The surface covered by this nanobody is mostly helical, with aromatic and aliphatic side chains lying among charged and polar ones. It belongs to a Nif11 domain-containing protein from Prochlorococcus, and the sequence shown may be just one domain of it.

Target: MANQLGQFIRKSKSDASLKAQLKSNCADVVAIAKAHGFVITEEDLNDFEESSKAFIDRTIKSIGMGDPEETMKRYQVYNLVLSAWIRQKTKPIQL

Starting nanobody: QVQLQESGGGLEQPGGSLRLSCATSGVDLDDVFIGWYRQAPGKQRELVATFFSGEPIYYADFVEGRFTISRDNAKNTVYLQMNGLRPEDTAVYYCHALEPDWDSLSPYHYWGQGTQVTVSS

Modelled complex:
């Protein structure tokens, strides 16, 4: 039960059906996670986004080189849960 | 369980080359900052190069274009190609991974056991 978000993210990297669902413009990440047996809240996803940005920002500042925003964009290519959540938040849900 | 295993160190002459390898298990290379530190006797450990999300993001100034970090995704292995070796490059080289805990902001640090690089003067 601990780290259900981490397990959901790991599954999203290997499960073709889950990848397709997360790539949809109309993806509802919480609903998709529930359908795959994961209890993930919007608060969990907001914390994940903020933690990812903070981690990347802190690490880039520590090494003194790189662009945190570009690094965050590249990370979204490798993490479909993150990219789907950001897309869901920045666009109105279409019915 | 995360494991990092370095190899490829050894004795070289000035101007020579070595390729260090860091074989990884138990970590997703897409999610971590991974790279190389070095430590000479009596000195503090210093960052050499770092890789994240498919690209190198940092080389220390002392590298001066002589080292290249790269990744082989199929083998879960990170490399440090070291060219133009100098006596001051003599050190133990450590593979290091920084993995975020996405539930708590506390990063996890993983270190290999190190591989000795010796450049004779």
């Amino acid at each position: 039960m601990a780290n259900q978000l981490g397990q959901f993210i790991r599954k999203s990297k290997s499960d073709a059906s889950l990848k397709a669902q997360l790539k949809s413009n109309c993806a509802d990440v919480v609903a998709i996670a529930k359908a795959h047996g994961f209890v993930i809240t919007e608060e969990d996803l907001n914390d994940f986004e903020e933690s990812s940005k903070a981690f990347i920002d802190r690490t880039i500042k520590s090494i003194g080189m790189g662009d945190p925003e570009e690094t965050m964009k590249r990370y979204q290519v490798y993490n479909l849960v993150l990219s789907a959540w950001i897309r869901q938040k920045t666009k109105p849900i279409q019915l | 369980q995360v494991q990092l295993q370095e190899s490829g160190g050894g004795l070289e002459q000035p101007g020579g080359s070595l390729r260090l390898s860091c074989a990884t298990s138990g970590v997703d290379l897409d999610d971590v900052f991974i790279g190389w530190y070095r430590q000479a006797p009596g000195k503090q450990r210093e960052l050499v190069a770092t890789f994240f999300s498919g690209e190198p993001i940092y080389y220390a100034d002392f590298v001066e274009g002589r080292f290249t970090i790269s990744r082989d995704n199929a083998k879960n292995t990170v490399y440090l190609q070291m060219n133009g070796l100098r006596p001051e490059d003599t050190a133990v080289y450590y593979c290091h991974a920084l993995e975020p805990d996405w539930d708590s902001l506390s990063p996890y640090h993983y270190w290999g056991q190190g591989t000795q690089v010796t450049v004779s003067s």

Every structure and binding effect described here comes from computation, and however plausible, none has been measured. Residues are numbered sequentially along each chain, without an antibody numbering scheme. Each round makes replacements in the incumbent, the best design so far, and is judged against it.

## Round 1: Positions 30 and 33

What does D30K+F33Y do in CDR1? The modelled interface deteriorates, and the starting design stays. Binder Asp30 originally rests against target Tyr78, and Phe33 against target Phe55, Ile56 and Thr59. The variant has no reliable pose, so its contacts are unknown. Either the charge reversal or a hydroxyl in a largely nonpolar patch could be responsible.

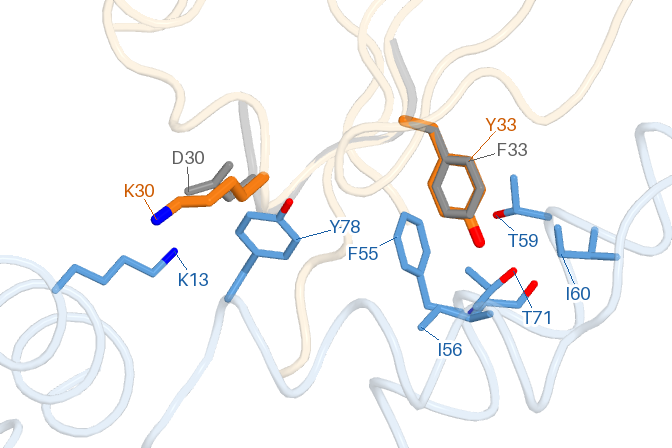
D30K+F33Y is overlaid on the earlier pose near target Phe55, Ile56, Thr59 and Tyr78, with old side chains gray, new ones orange and target residues blue. Each close-up shows one of several predicted models, with close polar atoms joined by dashes; the text follows the consensus of the predictions, so the two can differ.

## Round 2: Positions 28 and 52

How does D28E+F52W fare? It is predicted to bind more weakly and is set aside. In the incumbent, Asp28 of CDR1 forms a salt bridge with target Lys13, while Phe52 of CDR2 nestles against target Ile56, Thr71 and Tyr75. The variant cannot be placed with confidence. Tryptophan may be too bulky there, but the pairing leaves the cause open.

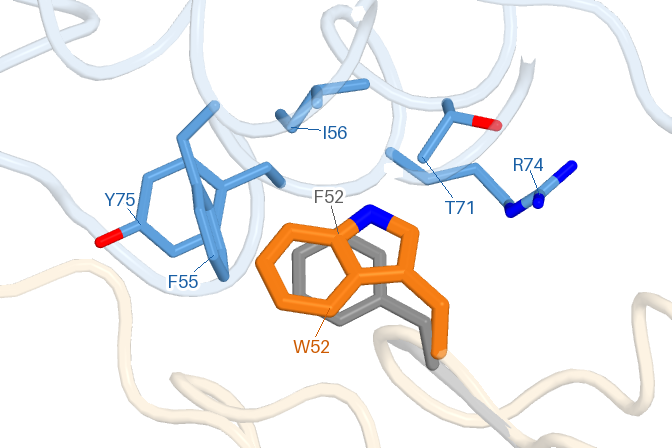
F52W is overlaid on the earlier pose beside target Ile56, Thr71 and Tyr75.

## Round 3: Position 28

What follows from D28S alone? The replacement is computed to be unfavorable and is dropped. Serine is short and uncharged, so it cannot reproduce the aspartate's salt bridge to target Lys13. Lost charge attraction is a reasonable inference, although there is no trustworthy pose to check it against.

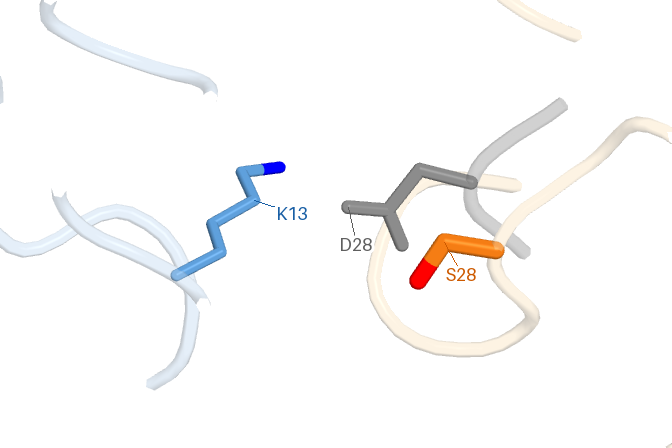
D28S is shown with target Lys13.

## Round 4: Position 107

What is the effect of P107E in CDR3? The modelled interface improves, and this variant becomes the incumbent. Binder Pro107 lies against target Phe55. Glutamate keeps that contact and adds a salt bridge to target Arg58. Its methylene groups can rest on an aromatic ring while its carboxylate reaches a positive charge, which probably explains the gain.

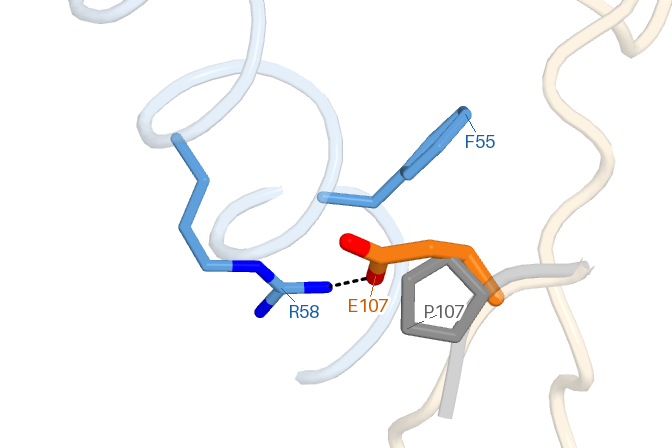
P107E is shown with target Phe55 and Arg58.

## Round 5: Positions 28 and 57

Where does D28N+I57L lead? The pair is predicted to destabilize the complex and is not kept. Binder Asn28 only grazes target Lys13, without the salt bridge. In CDR2, Leu57 is as peripheral as the isoleucine was, brushing target Ile60, Thr71 and Arg74.

Binder Ser53 and Pro56 gain backbone hydrogen bonds to target Tyr78 and Arg74, respectively, but binder Asp31 loses its hydrogen bond to target Tyr75, and binder Tyr58 leaves target Ile63. Losing the charge at 28 may contribute, as suspected for serine.

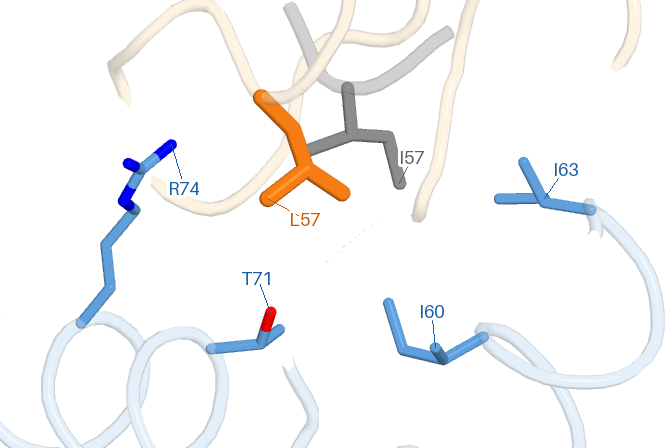
I57L is shown with target Ile60, Ile63, Thr71 and Arg74.

## Round 6: Position 57

What happens with I57V? It is predicted to bind more tightly and is carried forward. Binder Ile57 skims target Ile60 and Ile63, and valine makes similarly faint contact with target Ile63, Met65 and Arg74. Meanwhile, binder Phe33 trades target Ile56 for Ile60. The smaller side chain may let its neighbors settle differently, but the contacts offer no clear explanation.

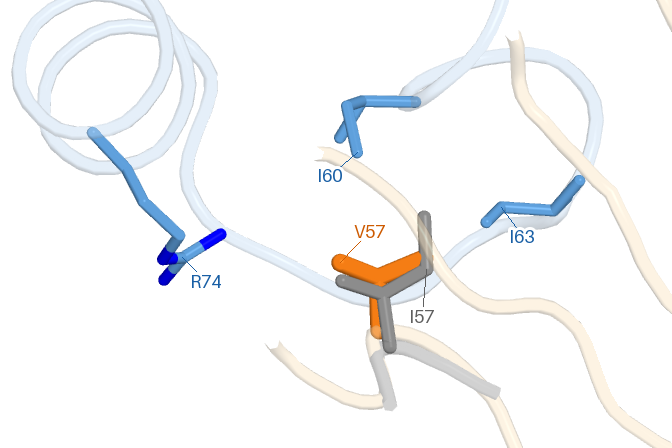
I57V is shown with target Ile60, Ile63 and Arg74.

## Round 7: Positions 105 and 107

How does CDR3 respond to L105Y+E107L? The modelled interface deteriorates sharply, so the incumbent stands. Beforehand, binder Leu105 makes a backbone hydrogen bond to target Arg58, and Glu107 pairs with the same arginine. No dependable pose emerges afterward. Leucine at 107 cannot form a salt bridge, a likely cost, though the larger tyrosine at 105 may also interfere.

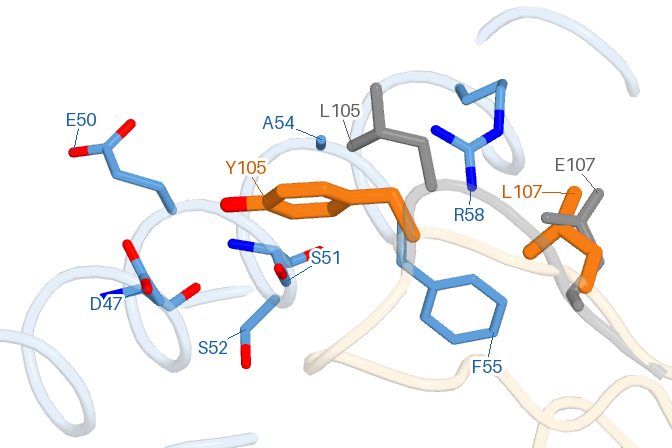
L105Y+E107L is overlaid on the earlier pose near target Asp47, Ser51, Phe55 and Arg58.

## Round 8: Position 28

What does D28E do by itself? It is predicted to be harmless but brings no gain, and aspartate stays. Binder Glu28 still touches target Lys13, although the salt bridge disappears. Since the serine and asparagine variants fared worse, nearby negative charge may matter more than an exact pairing. This also casts suspicion on F52W in round 2, though the incumbent has since changed.

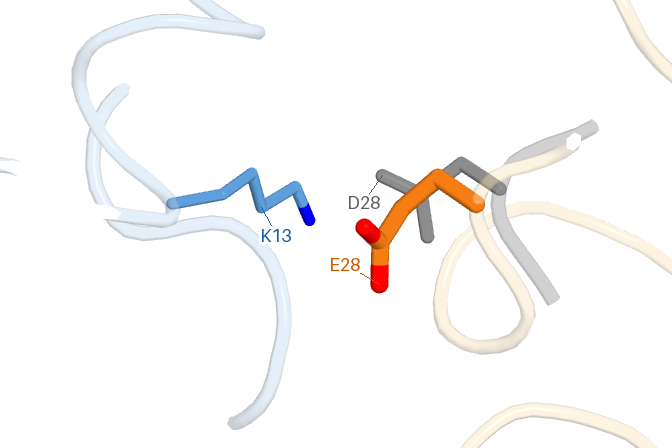
D28E is shown with target Lys13.

## Round 9: Position 55

What comes of E55R in CDR2? The modelled interface is about as good as before, and the incumbent remains. Binder Glu55 leans on target Arg74 without a salt bridge. Arginine keeps the contact while bringing two positive charges close together. Such tolerance suggests that charge matters little here, perhaps because water screens the flexible side chains.

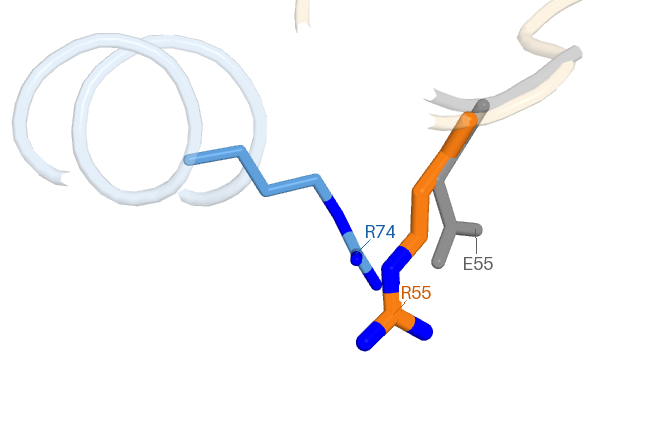
E55R is shown with target Arg74.

## Round 10: Positions 30 and 102

How does D30N+W102Y compare? The combination is computed to be unfavorable and is discarded. Binder Asn30 keeps the contact with target Tyr78. In CDR3, Trp102 spans target Phe48, Ser52 and Tyr75, whereas tyrosine retains Phe48, leaves Ser52 and hydrogen-bonds to Tyr75. Binder Asp31 loses its own bond to that residue. The smaller ring may fill the site less well, but the charge removed at 30 could also count.

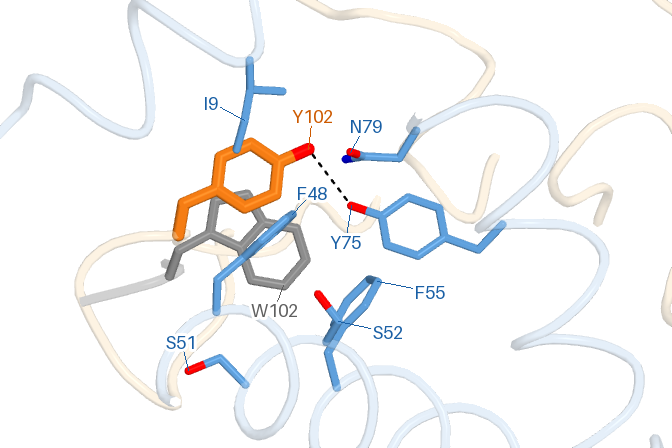
W102Y is shown with target Phe48, Ser51, Ser52 and Tyr75.

## Round 11: Positions 98 and 100

What does L98S+P100N bring to CDR3? The modelled interface improves greatly, making this the new incumbent. Binder Ser98 keeps leucine's contact with target Phe55 but gives up Thr59. Where Pro100 simply rested on Phe55, Asn100 also lies against target Ser51 and hydrogen-bonds to both Ser51 and Ser52.

Elsewhere, binder Phe33, Thr50 and Trp102 pick up target Ile56, Ile63 and Ile9, respectively, while Leu105 loses its backbone bond to target Arg58. An amide suits serine hydroxyls, and removing proline may free the loop, but neither replacement can be credited alone.

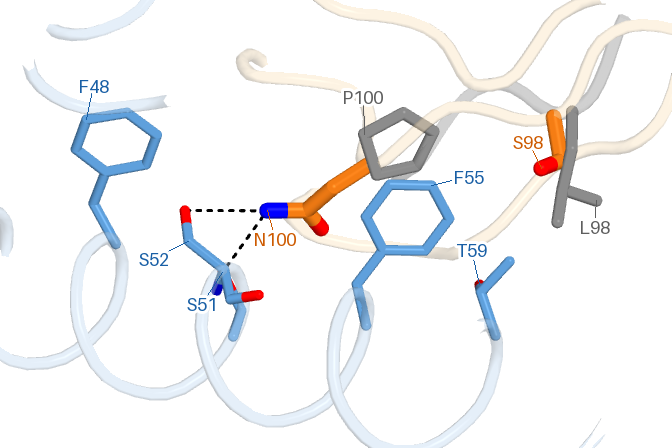
L98S+P100N is shown with target Ser51, Ser52, Phe55 and Thr59.

## Round 12: Position 103

What results from D103E in CDR3? It is computed to be neutral and is not adopted. Both acids form a salt bridge with target Arg10 and a backbone hydrogen bond with target Asn3. Glutamate also rests against Asn3, to no evident benefit. The site seems to accept either length.

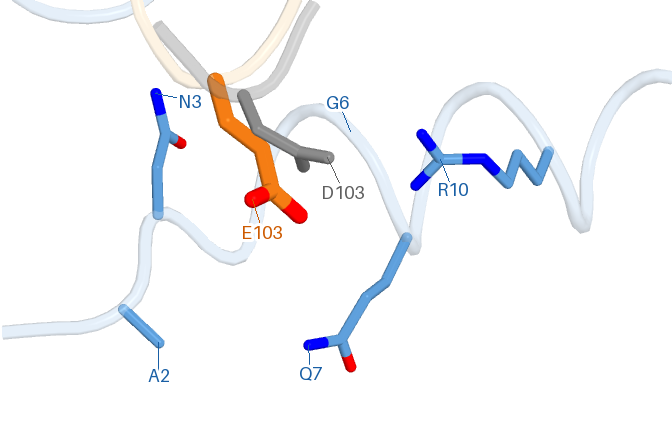
D103E is shown with target Asn3 and Arg10.

## Round 13: Position 107

What is the outcome of E107Y? It is predicted to bind far more weakly, so glutamate stays. Tyrosine lies against target Phe55 and Arg58, but the salt bridge is gone. Binder Ser98 also leaves target Phe55, and binder Trp102 loses contact with target Arg10 and Lys13. An aromatic ring apparently cannot replace a charge pair that may help position the whole loop.

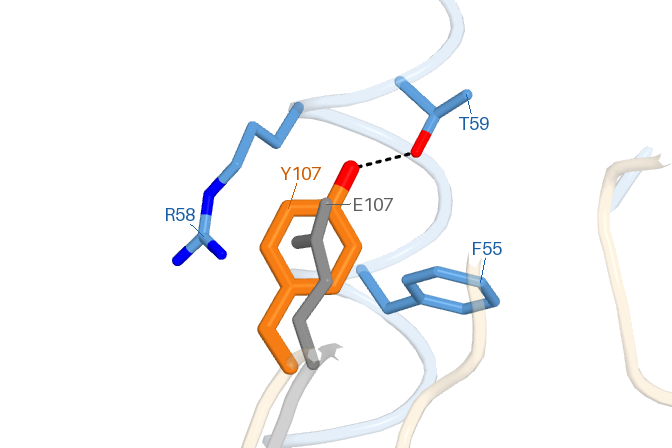
E107Y is shown with target Phe55, Arg58 and Thr59.

## Round 14: Positions 53 and 100

How does S53G+N100P turn out? It is predicted to be very harmful and is rejected. In CDR2, Ser53 sits against target Arg74 and Tyr78, which glycine hardly reaches. Proline at 100 keeps target Phe55 but cannot make asparagine's hydrogen bonds to target Ser51 and Ser52.

Binder Leu105 regains its bond to target Arg58, yet Trp102 leaves target Arg10 and Lys13, and Asp103 loses its bond to target Asn3. This fits an important role for Asn100, although Gly53 may share the blame.

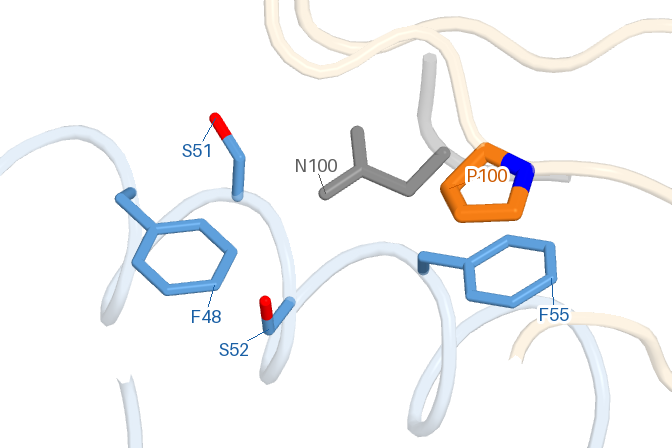
N100P is shown with target Phe48, Ser51, Ser52 and Phe55.

## Round 15: Positions 28 and 33

What does D28E+F33W do? Predicted binding is essentially unchanged, and the incumbent holds. Binder Glu28 loses the salt bridge to target Lys13 and finds no stable partner. Trp33 keeps phenylalanine's contacts with target Phe55, Thr59, Ile60 and Ile63, swaps Ile56 for Thr71, and hydrogen-bonds to Thr59. Binder Glu55 gains a backbone bond to target Arg74, while Asp31 loses its bond to target Tyr75. The larger ring seems to fit, with gains and losses perhaps cancelling.

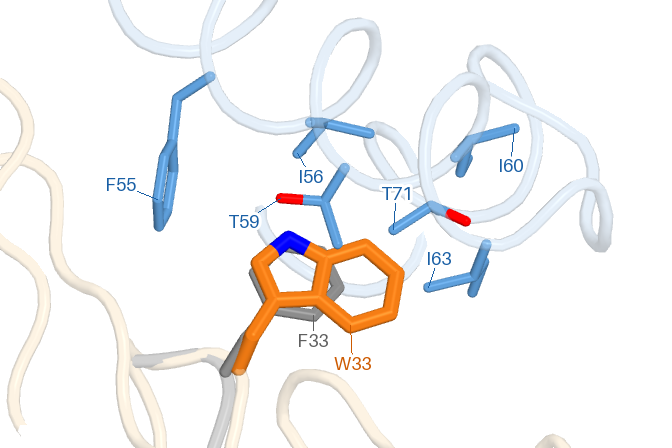
F33W is shown with target Phe55, Ile56, Thr59, Ile60, Ile63 and Thr71.

## Round 16: Position 107

What follows from E107Q? It is predicted to destabilize the complex severely and is not retained. Glutamine keeps target Phe55 and hydrogen-bonds to target Arg58 and Thr59, but forms no salt bridge. Binder Ser98 and Trp102 lose the same contacts as in round 13. Because glutamine closely matches glutamate in shape, the missing negative charge is the likeliest cause.

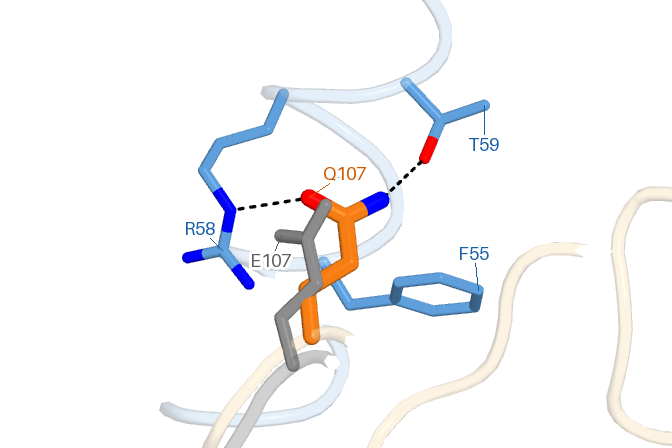
E107Q is shown with target Phe55, Arg58 and Thr59.

## What the target wants

The best design is the incumbent from round 11, carrying I57V+L98S+P100N+P107E. It has a confidently modelled interface and is predicted to bind far more tightly than the starting nanobody.

Final nanobody: QVQLQESGGGLEQPGGSLRLSCATSGVDLDDVFIGWYRQAPGKQRELVATFFSGEPVYYADFVEGRFTISRDNAKNTVYLQMNGLRPEDTAVYYCHASENDWDSLSEYHYWGQGTQVTVSS

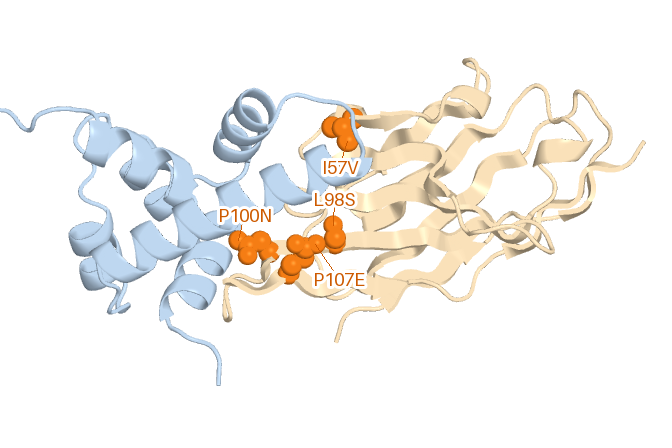
The final complex is shown with the target pale blue, the binder pale orange and the side chains that differ from the start as orange spheres.

The predictions most clearly favor glutamate at binder position 107, lying on target Phe55 and pairing with Arg58. They also favor acids at 28 and 103, near target Lys13 and Arg10, where either length is tolerated. Binder Asp31 joins in by pairing with Lys13 and hydrogen-bonding to target Tyr75. Ser98 and Asn100 are favored together, with the amide facing target Ser51 and Ser52.

Aromatic side chains carry much of the modelled packing. Binder Phe33 covers the patch from target Phe55 to Ile63, where tryptophan also appears acceptable. Binder Phe52 meets target Ile56, Thr71 and Tyr75, and binder Trp102 lies against target Ile9, Arg10, Lys13 and Phe48. At the margins, valine is preferred at 57, and position 55 accepts either charge.

The predictions argue against uncharged side chains at 107 and, less strongly, at 28. Lys30, Asn30, Tyr33, Trp52, Gly53, Leu57, Tyr102, Tyr105 and a return to Pro100 call for caution in the binder, though each was tried only alongside another replacement.